# Nanobody design against a DUF4488 domain-containing protein from Flavobacteriaceae

Target sequence: MKKIIKQSVFAITVMMTIISCGVQKVNSPKDDLIGTWQMCNAAGEVEENLYGNKNQIRYKIISSDKFTLIDLNSKHKQVLNSFVGSYTIDKDVYTEHILYTNSNFNTLLGDTFSYKYKIEDDLLTIEGIGNPYNEIWKKVE

Starting nanobody, numbered sequentially rather than by an antibody scheme: QVQLVETGGGLVQPGGSLRLSCTASGFKIIVYASTWYRQAPGKQRELVAVISPAGDETNYTDSVRGRFTISRDNTKNMVYLQMNSLKPEDTAVYYCNVVNSKSWGQGTQVTVSS

The predicted pose of the binder on its target:
């Protein structure tokens, strides 16, 4: 009897832990955006020759309340440029607010950019609203 | 409201120099790489030069490499093309653009003739 009671309490505790982990799934629009994204060419392919410039890579890193854009030179292993900000989502509109920049991007400080966005599988497509920026991003984790 | 305006074209003799300017309004060009294209009569528009957003990397088509220099002044929202040792084959309308933008300016005519 004592062995059976101890095994039952252990099994219930393990079951409750598993159930708690399984209930944590959240399917909000923010959850789909959270991650590390790499900028693609016009064909939706990831490449280092971004914008016809060899050795350029651009990441967008999105957390629950912040975004970061980082430009890298892959040949020289350098971080070149970045800006950091907050974002909002309203239906299919994604809006970035730039709060911090490095010196090269200081003219962007305080700017707001809005995009119509769509996520299909691991691709994020954004189309600028009131700006000319049209971008394809691939989730890379 | 999004506009790109090219200036600085003109008539020059072979071996001469011109400096083209591109002024953007309604958006900031620093976010993206900037380009110069040209279109000669009866030909397709071709890429001439590209500059990275920070200005740390440039690239050129082979026919202009060593003669043309792309640069940018992000505080003025401007891109430049310094054209030296001009040849009759450089005669074209020159356009600036921002990569992935569908916005084009009217261009500026460069004519190289003796």
């Amino acid at each position: 009897m004592k062995k059976i009671i101890k095994q039952s309490v252990f099994a219930i505790t393990v079951m409750m832990t598993i159930i708690s982990c399984g209930v944590q799934k959240v399917n909000s629009p923010k959850d789909d955006l959270i991650g590390t994204w790499q900028m693609c060419n016009a064909a939706g392919e990831v490449e280092e020759n971004l914008y016809g410039n060899k050795n350029q890579i651009r990441y967008k890193i999105i957390s629950s309340d912040k975004f970061t854009l980082i430009d890298l030179n892959s040949k020289h292993k350098q971080v070149l440029n970045s800006f950091v900000g907050s974002y909002t989502i309203d239906k299919d509109v994604y809006t970035e607010h730039i709060l911090y920049t490095n010196s090269n991007f200081n003219t962007l400080l305080g700017d707001t950019f809005s995009y119509k966005y769509k996520i299909e599988d691991d691709l994020l497509t954004i189309e600028g609203i009131g700006n000319p920026y049209n971008e394809i991003w691939k989730k890379v984790e | 409201q999004v506009q790109l305006v090219e200036t600085g074209g003109g008539l020059v003799q072979p071996g001469g120099s011109l400096r083209l300017s591109c002024t953007a309004s309604g958006f900031k060009i620093i976010v993206y790489a900037s380009t110069w294209y040209r279109q000669a009569p009866g030909k397709q528009r071709e890429l001439v030069a590209v500059i990275s957003p920070a200005g740390d990397e440039t690239n050129y088509t082979d026919s202009v490499r060593g003669r043309f220099t792309i640069s940018r002044d992000n505080t003025k929202n401007m891109v430049y093309l310094q054209m030296n040792s001009l040849k009759p084959e450089d005669t074209a309308v020159y356009y600036c653009n921002v990569v992935n933008s569908k916005s084009w300016g009217q261009g500026t005519q460069v004519t190289v003739s003796s």

All structures and effects on binding were computed, and none was measured in an experiment.

## 1. Position 103

The first candidate had arginine in place of the binder's Ser103, a CDR3 residue that grazed target Pro132. Set against the target, it showed no predicted change in affinity, so the starting design remained the reference. Arginine also only grazed Pro132, apparently finding no partner for its charge.

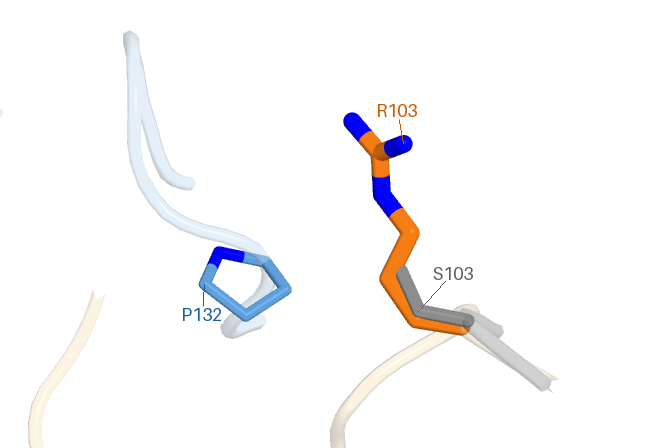
Arginine in place of Ser103 near target Pro132, with the old side chain gray, the new one orange and target residues blue. Here and below, any dashes link polar atoms that lie close in one sampled model; the text follows the consensus of the predictions, so the two can differ.

## 2. Positions 31 and 54

This candidate combined proline in place of Val31 (CDR1) with glycine in place of Ala54 (CDR2). Val31 had packed against target Leu108 and Tyr133, its backbone hydrogen-bonded to Arg58, while Ala54 had brushed target Asn81 and Asn104.

With these swaps, the binder was expected to bind more tightly, and it became the reference. Pro31 kept the bond and packed against target Phe83 and Leu108; Gly54 added only a light touch on target Phe105. Proline may have stiffened CDR1 and glycine eased a close fit, but neither was tested alone.

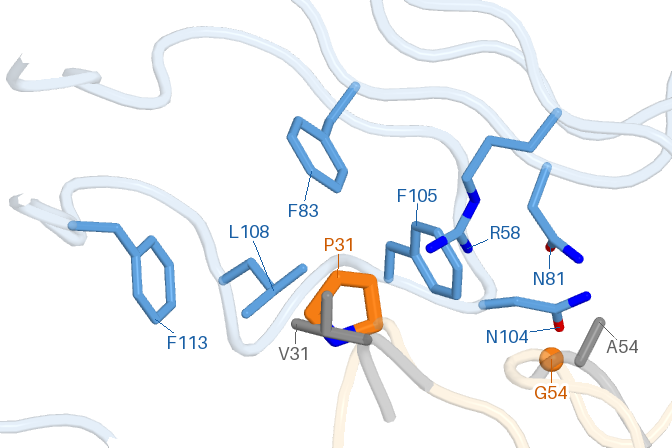
Proline in place of Val31 and glycine in place of Ala54, with target Arg58, Asn81, Phe83, Asn104, Phe105 and Leu108.

## 3. Positions 29 and 30

CDR1 received phenylalanine in place of Ile29 and valine in place of Ile30. Ile29 had skimmed target Tyr133, and Ile30 had rested on target Phe105, Thr107 and Leu108.

In the prediction, this candidate roughly matched the reference, and it was not kept. Phe29 made no lasting contact, while Val30 left Thr107 but still covered Phe105 and Leu108, probably the more important hydrophobic partners.

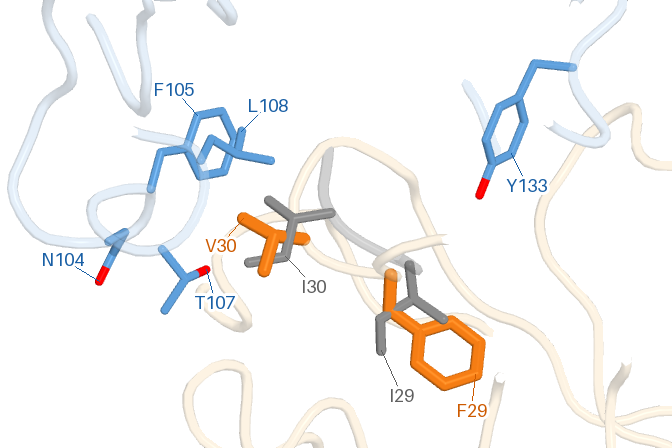
Phenylalanine in place of Ile29 and valine in place of Ile30, with target Phe105, Thr107, Leu108 and Tyr133.

## 4. Position 32

Here CDR1 had glycine in place of Tyr32, which had lain against target Tyr133 and Glu135 and hydrogen-bonded to the latter. The model indicated a stronger interface, and the candidate became the reference.

Gly32 hardly reached Tyr133, but its neighbors gained: the binder's Ile29 formed a backbone hydrogen bond to target Tyr133, and Pro31 packed against target Phe113 and Tyr133. Removing the bulky ring likely let the loop settle better.

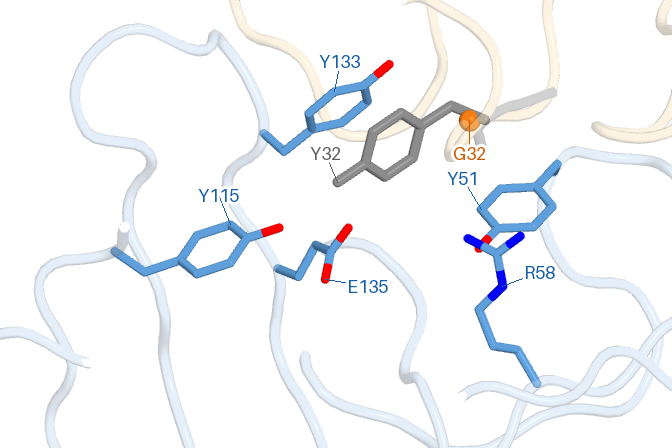
Glycine in place of Tyr32, with target Arg58, Tyr133 and Glu135.

## 5. Positions 32 and 53

The swaps were tyrosine in place of Gly32 and valine in place of Pro53 (CDR2). Gly32 had lightly touched target Tyr133, and Pro53 had packed against target Phe105.

This candidate was predicted to bind far more weakly than the reference and was dropped. The model could not place it reliably, so its contacts were unknown. Restored bulk in CDR1, lost rigidity in CDR2, or both could have been responsible.

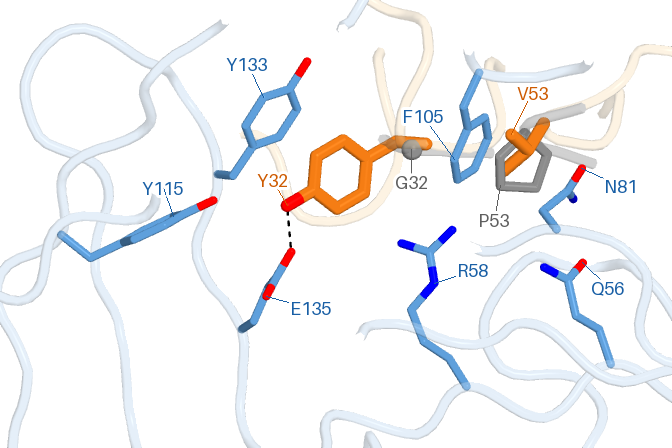
Tyrosine in place of Gly32 and valine in place of Pro53, with target Arg58, Phe105, Tyr133 and Glu135.

## 6. Position 51

CDR2 received alanine in place of Ile51, which had only brushed target Asn53. The computed result was a gain in affinity, making this the reference.

Ala51 was just as peripheral. The binder's Asn100 rearranged its hydrogen bonding to target Asn134, its Lys102 left that residue, and its Pro53 left target Phe105. These contacts did not explain the gain.

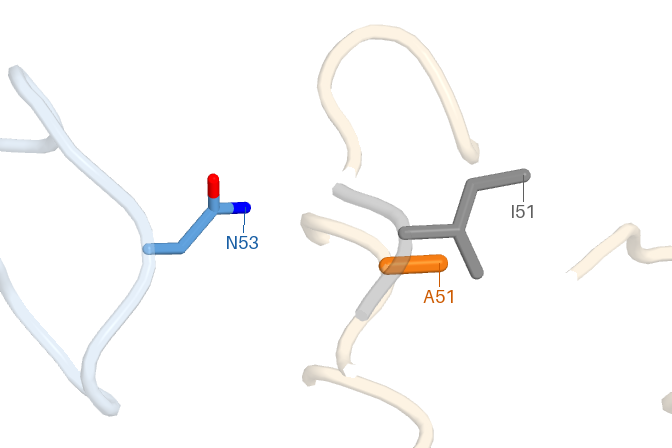
Alanine in place of Ile51 near target Asn53.

## 7. Position 30

This candidate carried only valine in place of Ile30, which had sat on target Phe105 and Leu108. It was expected to bind about as tightly, and the reference stayed.

Valine kept the same partners, while contacts elsewhere were traded. Either branched hydrophobic side chain seemed sufficient for this patch.

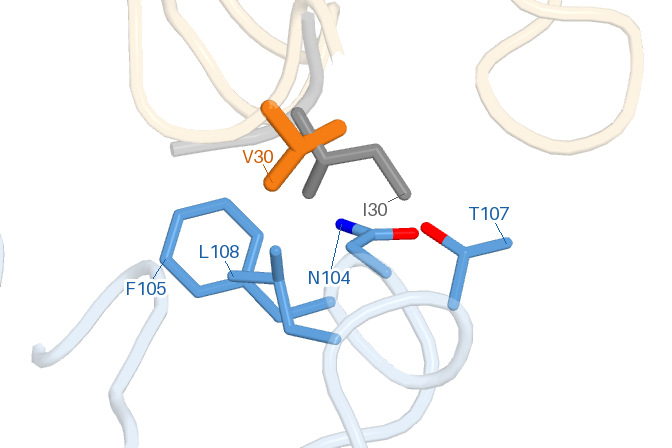
Valine in place of Ile30, with target Phe105 and Leu108.

## 8. Position 58

CDR2 had proline in place of Thr58, a residue in marginal contact with target Asn53. In the model, this candidate outperformed the reference and replaced it.

Pro58 stayed marginal, but the binder's Ser52 gained hydrogen bonds to target Asn53 and Gln56, and its Pro53 returned to target Phe105. Binder Pro31 left target Phe83 and Phe113, and binder Asp56 lost its bond to target Asn81. Proline restricts the backbone and probably held CDR2 in a shape suited to the target's polar surface.

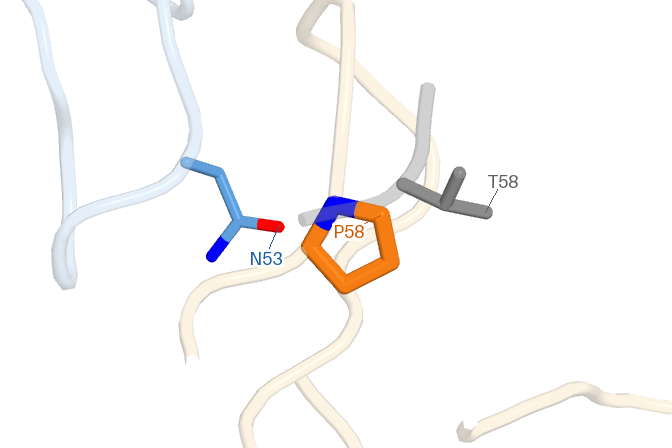
Proline in place of Thr58 near target Asn53.

## 9. Position 58

Next came asparagine in place of Pro58, which had grazed target Asn53. The model indicated a weaker interface, and proline was retained.

Asn58 grazed the same residue, and binder Pro31 regained target Phe83 and Phe113. However, binder Ser52 lost its bonds to target Asn53 and Gln56, and binder Pro53 lost a backbone bond to target Asn81, consistent with proline having organized the loop.

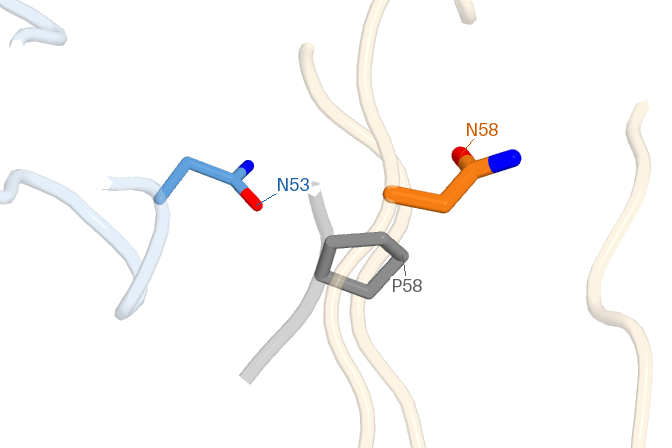
Asparagine in place of Pro58 near target Asn53.

## 10. Position 27

CDR1 received valine in place of Phe27, whose ring had lain against target Pro132 and Tyr133. Its predicted binding was weaker than the reference's, so it was set aside.

Val27 packed against target Asn131 and Pro132 but no longer Tyr133, and binder Ile30 left target Phe105. Valine was likely too short to replace the aromatic ring.

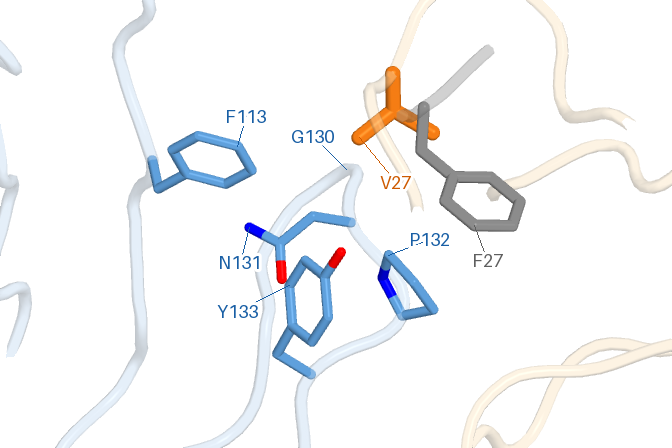
Valine in place of Phe27, with target Asn131, Pro132 and Tyr133.

## 11. Position 32

This candidate had proline in place of Gly32, which had just reached target Tyr133. The calculation gave a large loss in affinity, and glycine stayed.

Pro32 pressed against target Arg58 and the binder shifted. Its Ile30 traded target Phe105 for Phe113, and its Pro31 came off target Leu108 and Tyr133. Since tyrosine had also done worse than glycine, this position probably needed minimal bulk or a flexible backbone.

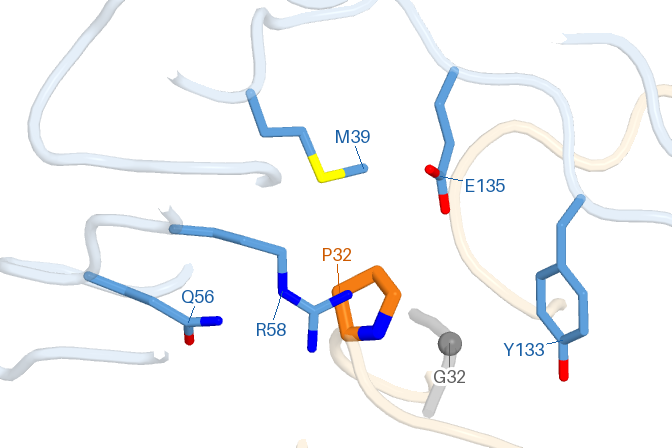
Proline in place of Gly32, with target Arg58 and Tyr133.

## 12. Position 54

CDR2 had proline in place of Gly54, which had lain in light contact with target Gln56, Asp71, Leu80 and Asn81. The binder was expected to bind far less tightly, and the swap was discarded.

Pro54 packed against target Asn104 and Phe105 in a displaced pose. Binder Ser52 lost its bond to target Asn53, and CDR1 lost packing on target Phe105 and Tyr133. The ring may have forced a turn that did not fit.

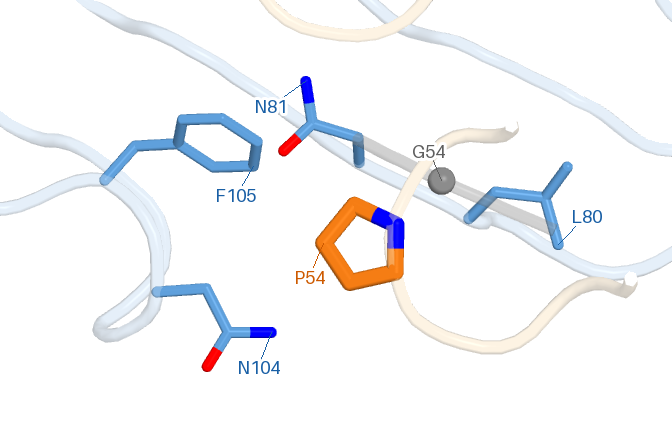
Proline in place of Gly54, with target Leu80, Asn81, Asn104 and Phe105 and the old binder overlaid on the new pose.

## 13. Position 58

The swap was phenylalanine in place of Pro58, which had bordered target Asn53. In the prediction, it fell far short of the reference and was not kept.

The aromatic ring found nothing on the target to pack against. As with asparagine, the binder's Ser52 and Pro53 lost their hydrogen bonds, again suggesting that loop shape mattered here. The contacts did not show why this loss was larger.

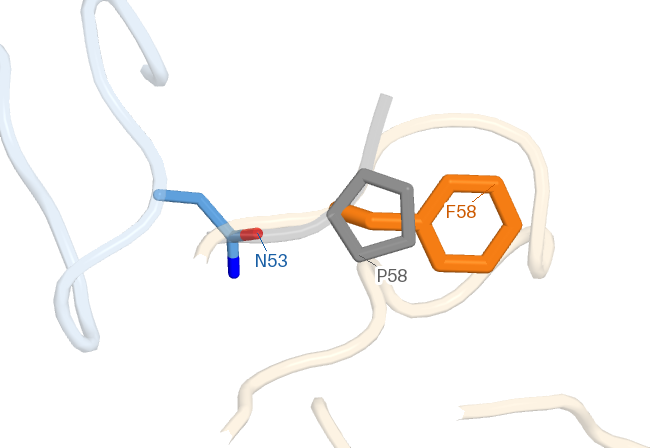
Phenylalanine in place of Pro58 near target Asn53, with the old binder overlaid on the new pose.

## 14. Position 54

This candidate carried histidine in place of Gly54, which had skirted target Gln56, Asp71, Leu80 and Asn81. The model indicated a much weaker interface, leaving the reference unchanged.

His54 hydrogen-bonded to target Gln56 and packed against Asp71 and Leu80, but the binder's Ser52 and Pro53 lost their bonds to target Asn53, Gln56 and Asn81. Like proline, histidine seemed to gain contacts at the expense of the loop's fit.

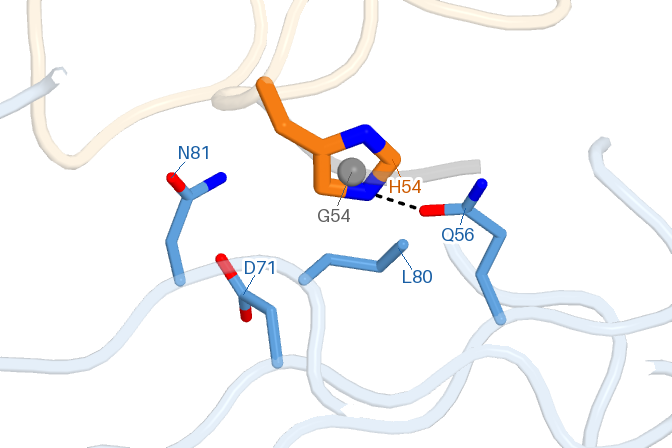
Histidine in place of Gly54, with target Gln56, Asp71, Leu80 and Asn81 and the old binder overlaid on the new pose.

## 15. Position 31

CDR1 received threonine in place of Pro31, which had packed against target Leu108 and Tyr133 and made a backbone hydrogen bond to Arg58. It was predicted to bind far more weakly, and proline stayed.

Thr31 kept those contacts and added a hydrogen bond to target Tyr133, though the binder's Asp56 and Asn59 lost contacts with target Asn55 and Tyr51, respectively. The local contacts did not explain the drop; lost rigidity or the cost of burying a hydroxyl may have contributed.

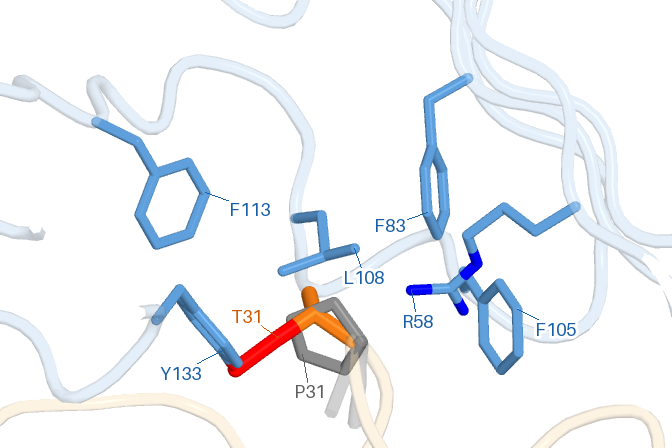
Threonine in place of Pro31, with target Arg58, Leu108 and Tyr133.

## The best design

Candidate 8 was the best overall, carrying Pro31, Gly32, Ala51, Gly54 and Pro58. Its interface was modelled with confidence, and it was predicted to bind far better than the starting design.

Final sequence: QVQLVETGGGLVQPGGSLRLSCTASGFKIIPGASTWYRQAPGKQRELVAVASPGGDEPNYTDSVRGRFTISRDNTKNMVYLQMNSLKPEDTAVYYCNVVNSKSWGQGTQVTVSS

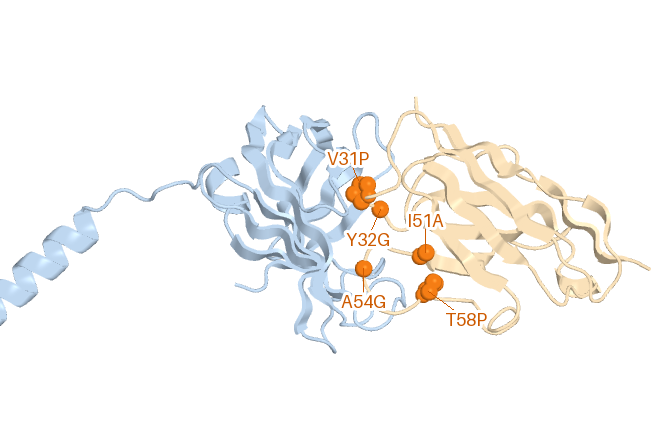
The final complex, with the target pale blue, the binder pale orange and side chains that differ from the start as orange spheres.

## What this target wants from a binder

The predictions favored a nonpolar CDR1 face: an aromatic ring at 27 against target Pro132 and Tyr133, isoleucine or valine at 30 against Phe105 and Leu108, and proline at 31 against Leu108 and Tyr133. Glycine at 32 appeared to let that face settle.

In CDR2 they favored alanine at 51, glycine at 54 and proline at 58. These barely met the target, but the last two seemed to keep the binder's Ser52 and Pro53 hydrogen-bonded to target Asn53, Gln56 and Asn81.

Other modelled anchors were never varied. They included salt bridges from binder Lys28 to target Asp111 and from binder Glu57 to target Lys54, and hydrogen bonds from binder Asn100 to target Asn134.

The predictions disfavored valine at 27, threonine at 31, tyrosine or proline at 32, histidine or proline at 54, and asparagine or phenylalanine at 58. They generally favored preserving the fit of the loops over adding contacts from a single side chain.